Binder variants against a ParE-like toxin domain from Nitrospirillum amazonense

A phenylalanine on one strand of this small toxin gives a binder something large and greasy to cover. The target is a ParE-like toxin domain-containing protein from Nitrospirillum amazonense; ParE proteins are the toxin halves of bacterial toxin-antitoxin systems.

Target sequence: MQSRATKGFWRLYRQLPRNIRKSAKRAYVMWKMDPQYAALHFKRLNTKEPMYSIRVGLHYRALGLFEGDTIYWFWIGTHADYDTLIR

Starting binder, a 67-residue minibinder: QINERLGEVIAANFAEEYDVSYTAVRVGDNIYIRYIARSKDGEEVSFLIVRTKDGDRLLSFSRRRLR

Structure prediction before any mutation:
């Protein structure tokens, strides 16, 4: 499974606290090595929707759009903001 | 807190690199919104959102090269 990140994702990433940016980098490295690593909570949000989420630290999530064999990471933010987007 | 809708978040994300347009149709209580994003390089990204009382859901996402 391939991974890309949009310019919008990186803008959101740069706005994160430094410790969270480090957590995001660790999550990405682990995801590249083993997407099935349990602590990542890498999952499709719904079998009918082309979107995945991943855990970044305890209180953050990232979202990616899925097409073909590639995920396009487009958003990262707090779990609270994630809940308002996804419900 | 900013209460942004999912479709608008995705569209804004792509608008940093793509020319984004959309069409929207109301069907009953729901609004279906198709976003189309085109780059100067001939890439087209399209996604379909259904906007319900409970929020936005992403129904489809596709990417193609225009050649």
């Amino acid at each position: 499974m391939q991974s890309r990140a949009t310019k919008g994702f990186w803008r959101l990433y740069r706005q994160l606290p430094r410790n969270i940016r480090k957590s995001a980098k660790r999550a990405y490295v682990m995801w590249k090595m083993d997407p099935q690593y349990a602590a990542l909570h890498f999952k499709r949000l719904n079998t009918k929707e082309p979107m995945y989420s991943i855990r970044v630290g305890l209180h953050y999530r990232a979202l990616g759009l899925f097409e073909g064999d590639t995920i396009y990471w487009f958003w990262i933010g707090t779990h609270a903001d994630y809940d308002t987007l996804i419900r | 807190q900013i209460n942004e809708r999912l479709g608008e978040v995705i569209a804004a994300n792509f608008a940093e690199e793509y020319d984004v347009s959309y069409t929207a149709v109301r069907v009953g209580d729901n609004i279906y919104i198709r976003y189309i994003a085109r780059s100067k390089d001939g890439e087209e990204v399209s996604f379909l959102i259904v906007r319900t009382k409970d929020g936005d859901r992403l129904l489809s996402f596709s990417r193609r090269r225009l050649r």

That phenylalanine is F74. Around it lie other nonpolar target residues, M51, L65, W75 and L85, while R4, K7 and R11 bring positive charge and E49 and E67 bring negative charge. A partner therefore meets a greasy center with charged surroundings. The binder approaches with its first helix and its fourth strand.

The structures are computed, and so is every effect on binding, judged from how a structure prediction model scored the interface; nothing here was measured. Each substitution was made on the best design so far, called the template, and joined it only if predicted binding improved.

1. N13S replaced an asparagine in the binder's helix 1 with serine. The variant is predicted to improve binding strongly, and S13 entered the template. N13 had hydrogen-bonded through its side chain to the target's T6 and to the backbone of F74, while packing against T6, G8 and F74. S13 kept both hydrogen bonds and the F74 packing, and added a backbone-to-backbone hydrogen bond with G8. The binder's V9 also gained contact with F74. Serine's smaller size probably allowed a closer fit.

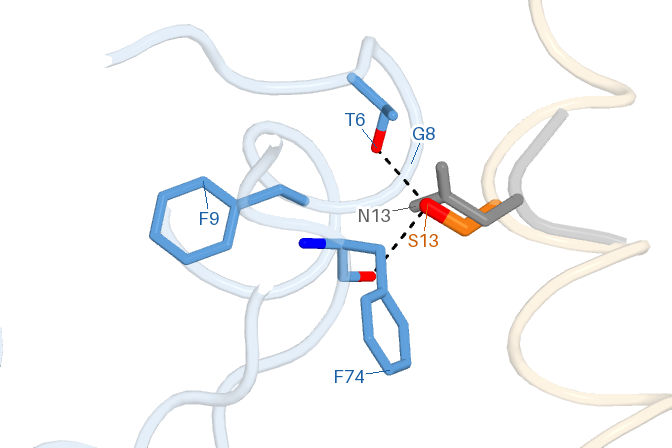
Close-up of N13S, with the old side chain in gray, the new one in orange, and target residues T6, G8, F9 and F74 in blue. Each close-up shows one of several predicted models, with close polar atoms joined by dashes; only those that persist from model to model count as bonds in the text.

2. F14Y put a hydroxyl group on an aromatic ring in helix 1, one position along from S13. Predicted binding was reduced, so the template kept F14. The phenylalanine had packed against the target's T6 and L65; the tyrosine kept T6 but lost L65. The added polarity may suit this partly greasy spot less well.

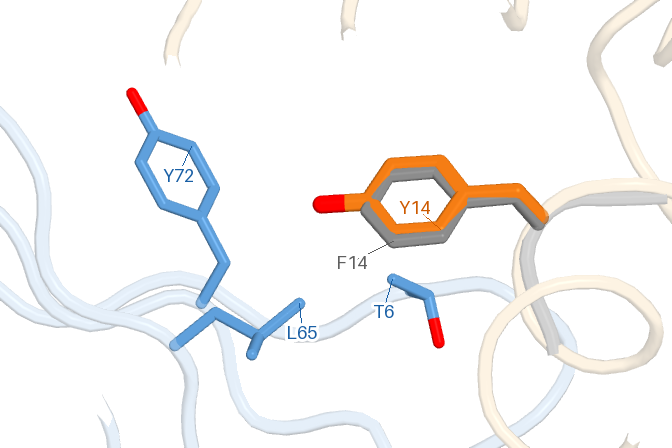
Close-up of F14Y, with target residues T6, L65 and Y72 drawn.

3. D56V exchanged an acidic residue for a nonpolar one near the beginning of the binder's strand 4. The substitution is predicted to destabilize the complex severely, and D56 stayed. Neither side chain had a steady contact with the target. The change appeared elsewhere, where S13 lost its hydrogen bonds to T6 and to the backbone of F74. How position 56 would cause that is not evident from the contacts.

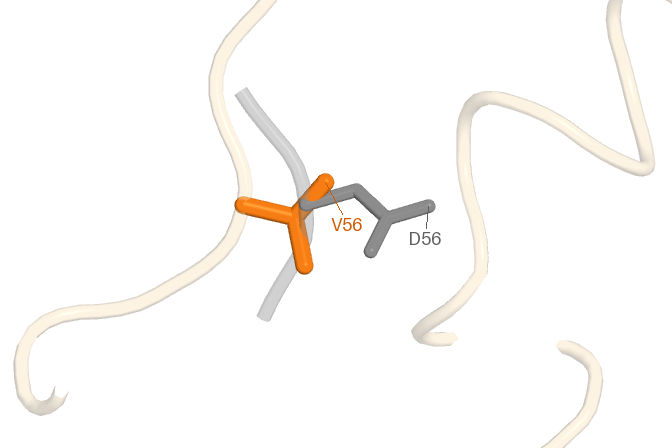
Close-up of D56V, where no target residue is close enough to be drawn.

4. L6Y placed a larger, aromatic residue near the start of helix 1. Affinity is expected to fall sharply, and the template was left unchanged. L6 had packed against the target's M51 and F74. With tyrosine the model could not place the binder reliably, so no replacement contacts can be read. Tyrosine's extra bulk, its polar hydroxyl, or both may be poorly tolerated here.

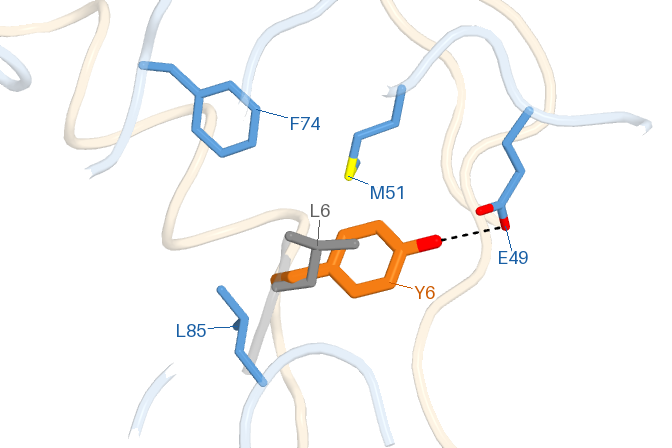
Close-up of L6Y, with target residues E49, M51, F74 and L85 drawn.

5. E17F swapped a negatively charged side chain for an aromatic one farther along helix 1. Predicted binding was greatly reduced, and E17 was retained. In the template, E17 lay against the target's K7, a pairing of opposite charges. The variant had no dependable modelled position on the target. Loss of the negative charge beside K7 is a likely contributor.

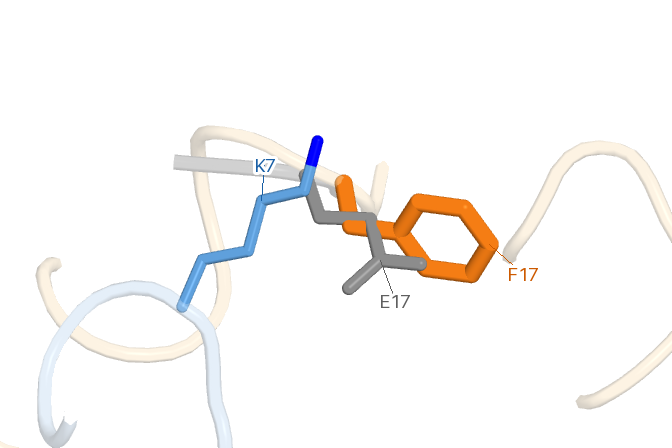
Close-up of E17F, with target residue K7 drawn.

6. I10T substituted a smaller, more polar residue in the middle of helix 1. This variant is predicted to impair binding badly, so I10 remained. The isoleucine had packed against L65 and F74 in the target's greasy center. Once it was threonine, the model no longer settled on a trustworthy arrangement of the two proteins. Threonine probably offers too little nonpolar surface for this pair.

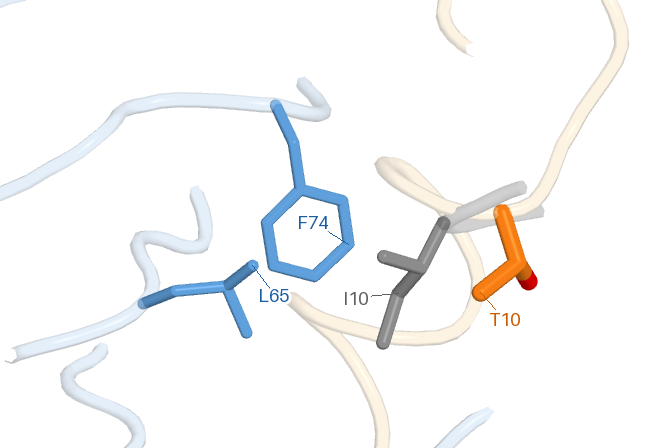
Close-up of I10T, with the variant laid onto the earlier design's pose and target residues L65 and F74 drawn.

7. E17P returned to the helix 1 position facing K7, this time with proline. The complex is predicted to be strongly destabilized, and the template again kept glutamate. E17's contact with K7 could not be compared with a new one, because the variant's placement was too uncertain. Like phenylalanine, proline lacks the negative charge that suits K7, which may account for part of the loss.

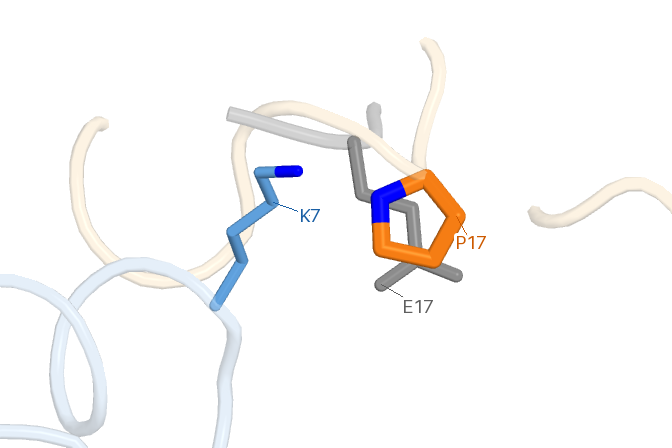
Close-up of E17P, with target residue K7 drawn.

8. L6V shortened the side chain near the start of helix 1 while keeping it nonpolar. Predicted binding was reduced, though less severely than with L6Y, and leucine stayed. L6 had packed against M51 and F74, whereas V6 made only marginal contact with M51 and L85. Elsewhere, the binder's L58 gained packing on E49, and its R65 came near R4, a residue of the same charge. Valine is probably too small to fill the space that leucine fills.

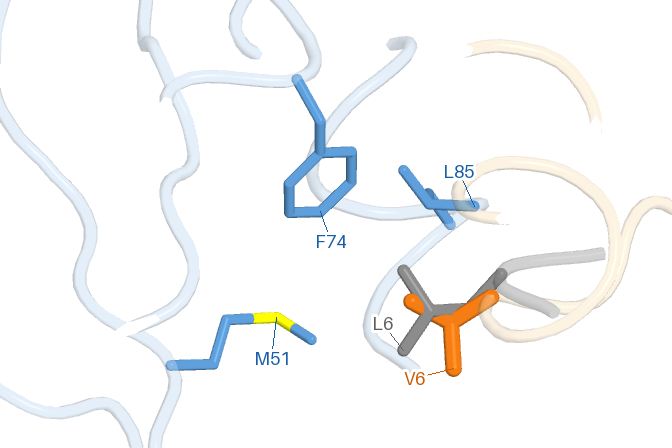
Close-up of L6V, with target residues M51, F74 and L85 drawn.

9. R63K exchanged one positively charged residue for another on strand 4. Predicted binding was essentially unchanged, so the substitution was not carried forward. R63 had formed a salt bridge with the target's E67, and had hydrogen-bonded to and packed against Y72. K63 kept both Y72 interactions but lost the salt bridge and sat near the positive R4. S13 also lost its hydrogen bonds to T6 and the F74 backbone. The retained charge and Y72 contacts may have been enough to offset these losses.

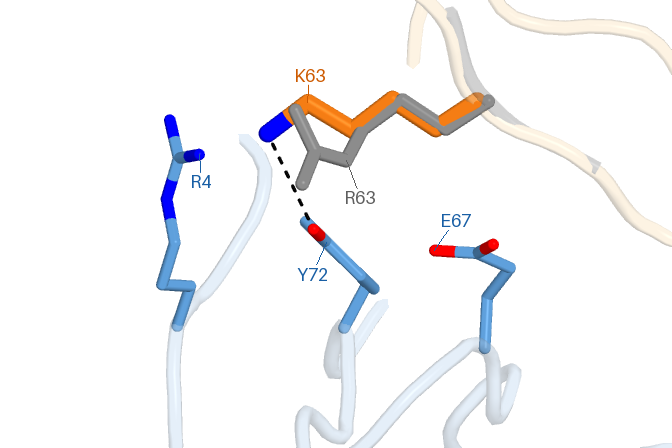
Close-up of R63K, with target residues R4, E67 and Y72 drawn.

10. F61L replaced an aromatic residue on strand 4 with a smaller, nonaromatic one. The variant is expected to have reduced affinity, and F61 stayed in the template. Phenylalanine had packed against P50, L65, F66, E67 and Y72 of the target. Leucine kept the first four and lost Y72. The likeliest reason is that leucine lacks the size and aromatic ring to reach across the whole group.

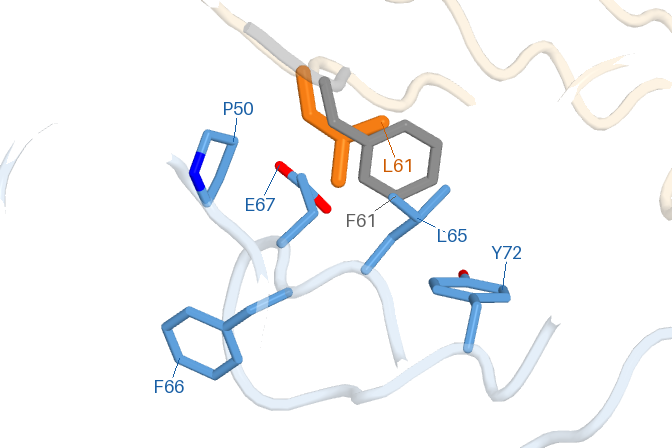
Close-up of F61L, with target residues P50, L65, F66, E67 and Y72 drawn.

11. L6F tested a nonpolar aromatic residue near the start of helix 1. It is predicted to destabilize the complex strongly, and L6 was kept. The leucine's packing against M51 and F74 had no readable successor, since the model gave no firm placement for the variant. Because phenylalanine has no hydroxyl, polarity cannot explain this result; excess size is the simpler inference, and it fits L6Y too.

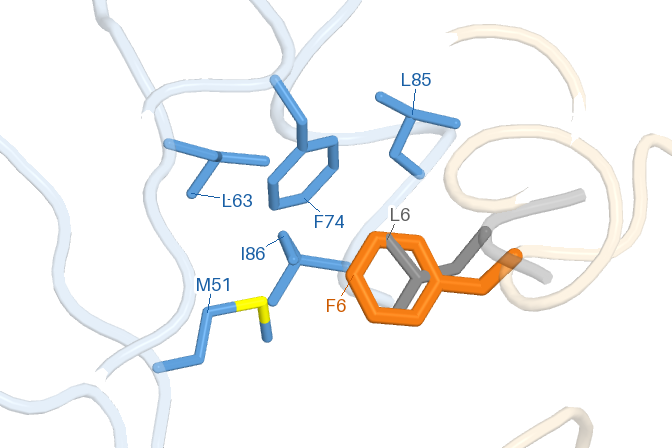
Close-up of L6F, with target residues M51, L63, F74, L85 and I86 drawn.

12. S13Y put a large aromatic residue at the helix 1 position now held by serine. Predicted binding dropped drastically, and the template kept S13. That serine had hydrogen-bonded to T6, to the backbone of F74 and, backbone to backbone, to G8, besides packing on F74. No reliable pose emerged with tyrosine. Its bulk is probably too great where a small residue sits so close to the target.

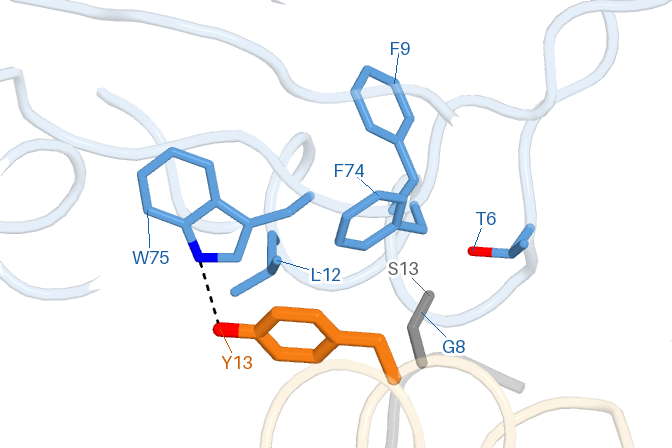
Close-up of S13Y, with target residues T6, G8, F9, L12, F74 and W75 drawn.

13. S13D introduced a negatively charged side chain at the same helix 1 position. The substitution is predicted to impair binding severely, so serine remained. The template's hydrogen bonds to T6, G8 and F74, and its packing on F74, could not be traced in the variant, whose docking was left unresolved. Aspartate is larger than serine as well as charged, and either difference might matter.

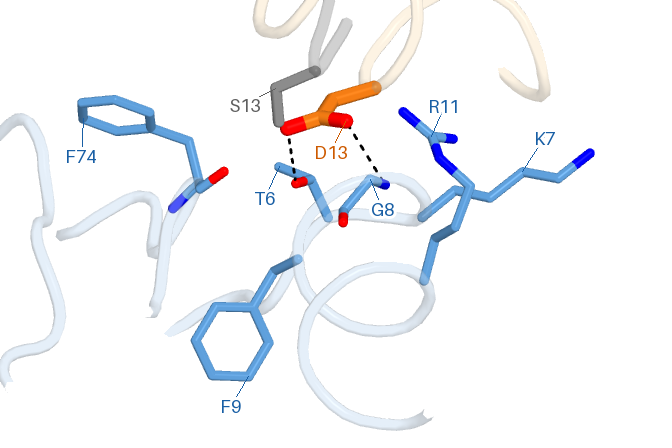
Close-up of S13D, with target residues T6, K7, G8, F9, R11 and F74 drawn.

14. E16P replaced a glutamate in helix 1, next to E17, with proline. Predicted binding was reduced, and E16 stayed. Glutamate had packed against the target's K7 and formed a salt bridge with R11; proline kept only a fleeting contact with R11. S13 also lost its hydrogen bond to the F74 backbone. Removing a negative charge between two positive target residues plausibly weakened the interface.

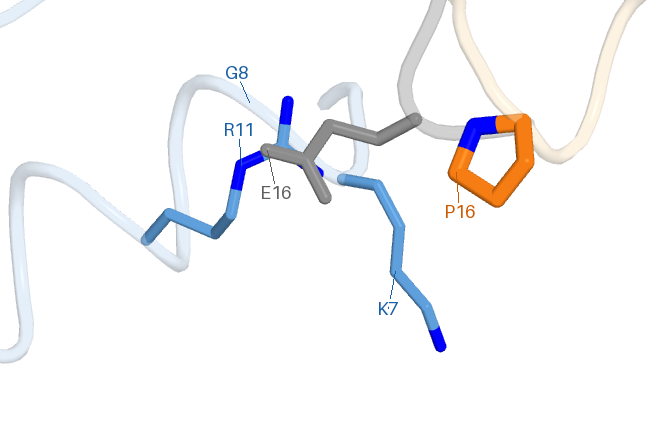
Close-up of E16P, with target residues K7, G8 and R11 drawn.

15. L58V trimmed a nonpolar side chain on strand 4. The variant is predicted to stabilize the complex, a plain gain, and V58 joined S13 in the template. L58 had packed against the target's P50 and M51; V58 kept P50 and exchanged M51 for L65. Nearby, the binder's R57 gained packing on E49, while F14 lost its contact with L65. The smaller side chain may fit this part of the surface better.

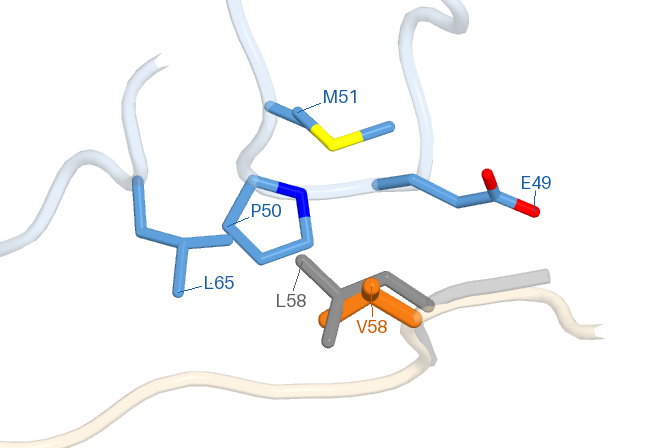
Close-up of L58V, with target residues E49, P50, M51 and L65 drawn.

16. K40A removed a long, positively charged side chain from a binder loop. Affinity is expected to be reduced, and K40 was retained. Neither lysine nor alanine had a steady contact with the target. What disappeared was the packing of the binder's I2 against D81 and L85. The contacts do not show how position 40 is linked to that loss.

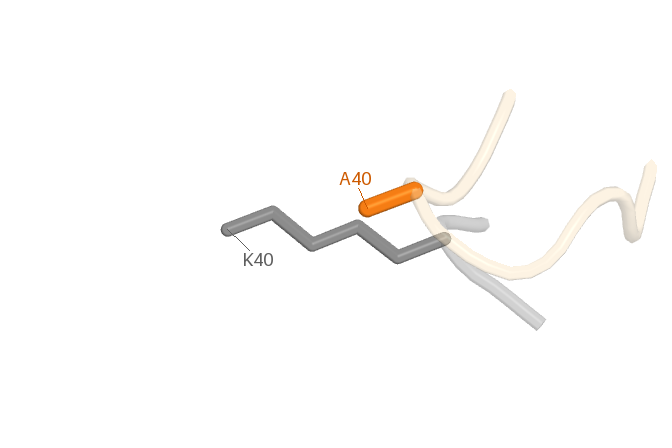
Close-up of K40A, where no target residue is close enough to be drawn.

17. S39D placed a negative charge on strand 2, beside the loop that holds K40. Predicted binding was very much reduced, and S39 remained. Serine had no steady contact with the target, and the variant could not be positioned with any certainty. The interface contacts offer no explanation.

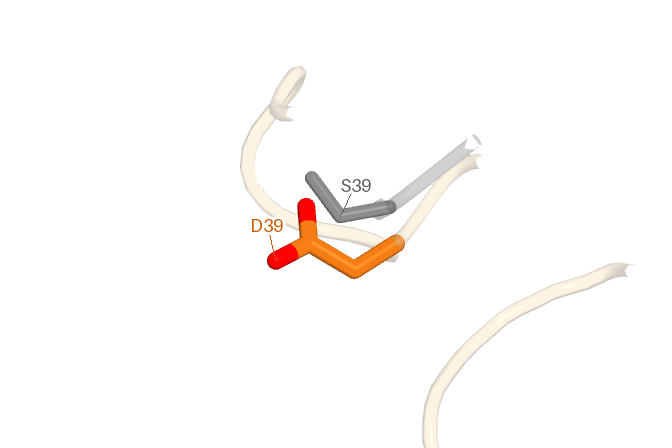
Close-up of S39D, where no target residue is close enough to be drawn.

The best design overall is therefore the starting binder with N13S/L58V, and its predicted binding is far better than the start's.

Final binder: QINERLGEVIAASFAEEYDVSYTAVRVGDNIYIRYIARSKDGEEVSFLIVRTKDGDRVLSFSRRRLR

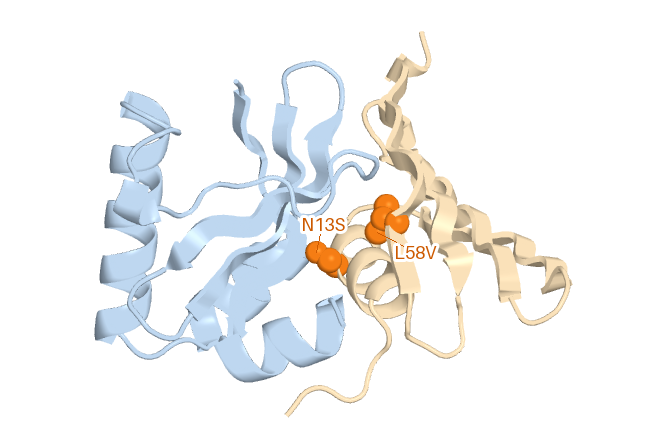
The whole final complex, with the target in pale blue, the binder in pale orange, and the side chains that differ from the start shown as orange spheres.

What this target wants from a binder, as far as the predictions favor anything, is a closely fitted helix supported by a strand. On the helix, position 6 calls for leucine against M51 and F74: valine was worse, and the larger tyrosine and phenylalanine worse still. Position 10 favors a nonpolar residue such as isoleucine against L65 and F74. Position 13 favors the small, uncharged serine near T6, G8 and F74, since asparagine, tyrosine and aspartate all fared much worse. At position 14, phenylalanine was preferred to tyrosine, the only alternative tried.

Positions 16 and 17 favor glutamate near K7 and R11. Charge loss fits all three failed substitutions there, but two of them brought in proline, which also disrupts helices, so those effects cannot be separated.

On strand 4, position 61 favors phenylalanine, whose ring reaches Y72, and position 58 favors valine over leucine beside P50. Position 63 accepts either arginine or lysine, so a positive charge beside E67 and Y72 appears sufficient, though no uncharged residue was tried.

The predictions advise against oversized residues at 6 and 13, polar replacements at 10, and loss of negative charge near K7 and R11. They also urge caution away from the interface: changes at 39, 40 and 56 were all unfavorable, though none of those residues had steadily touched the target.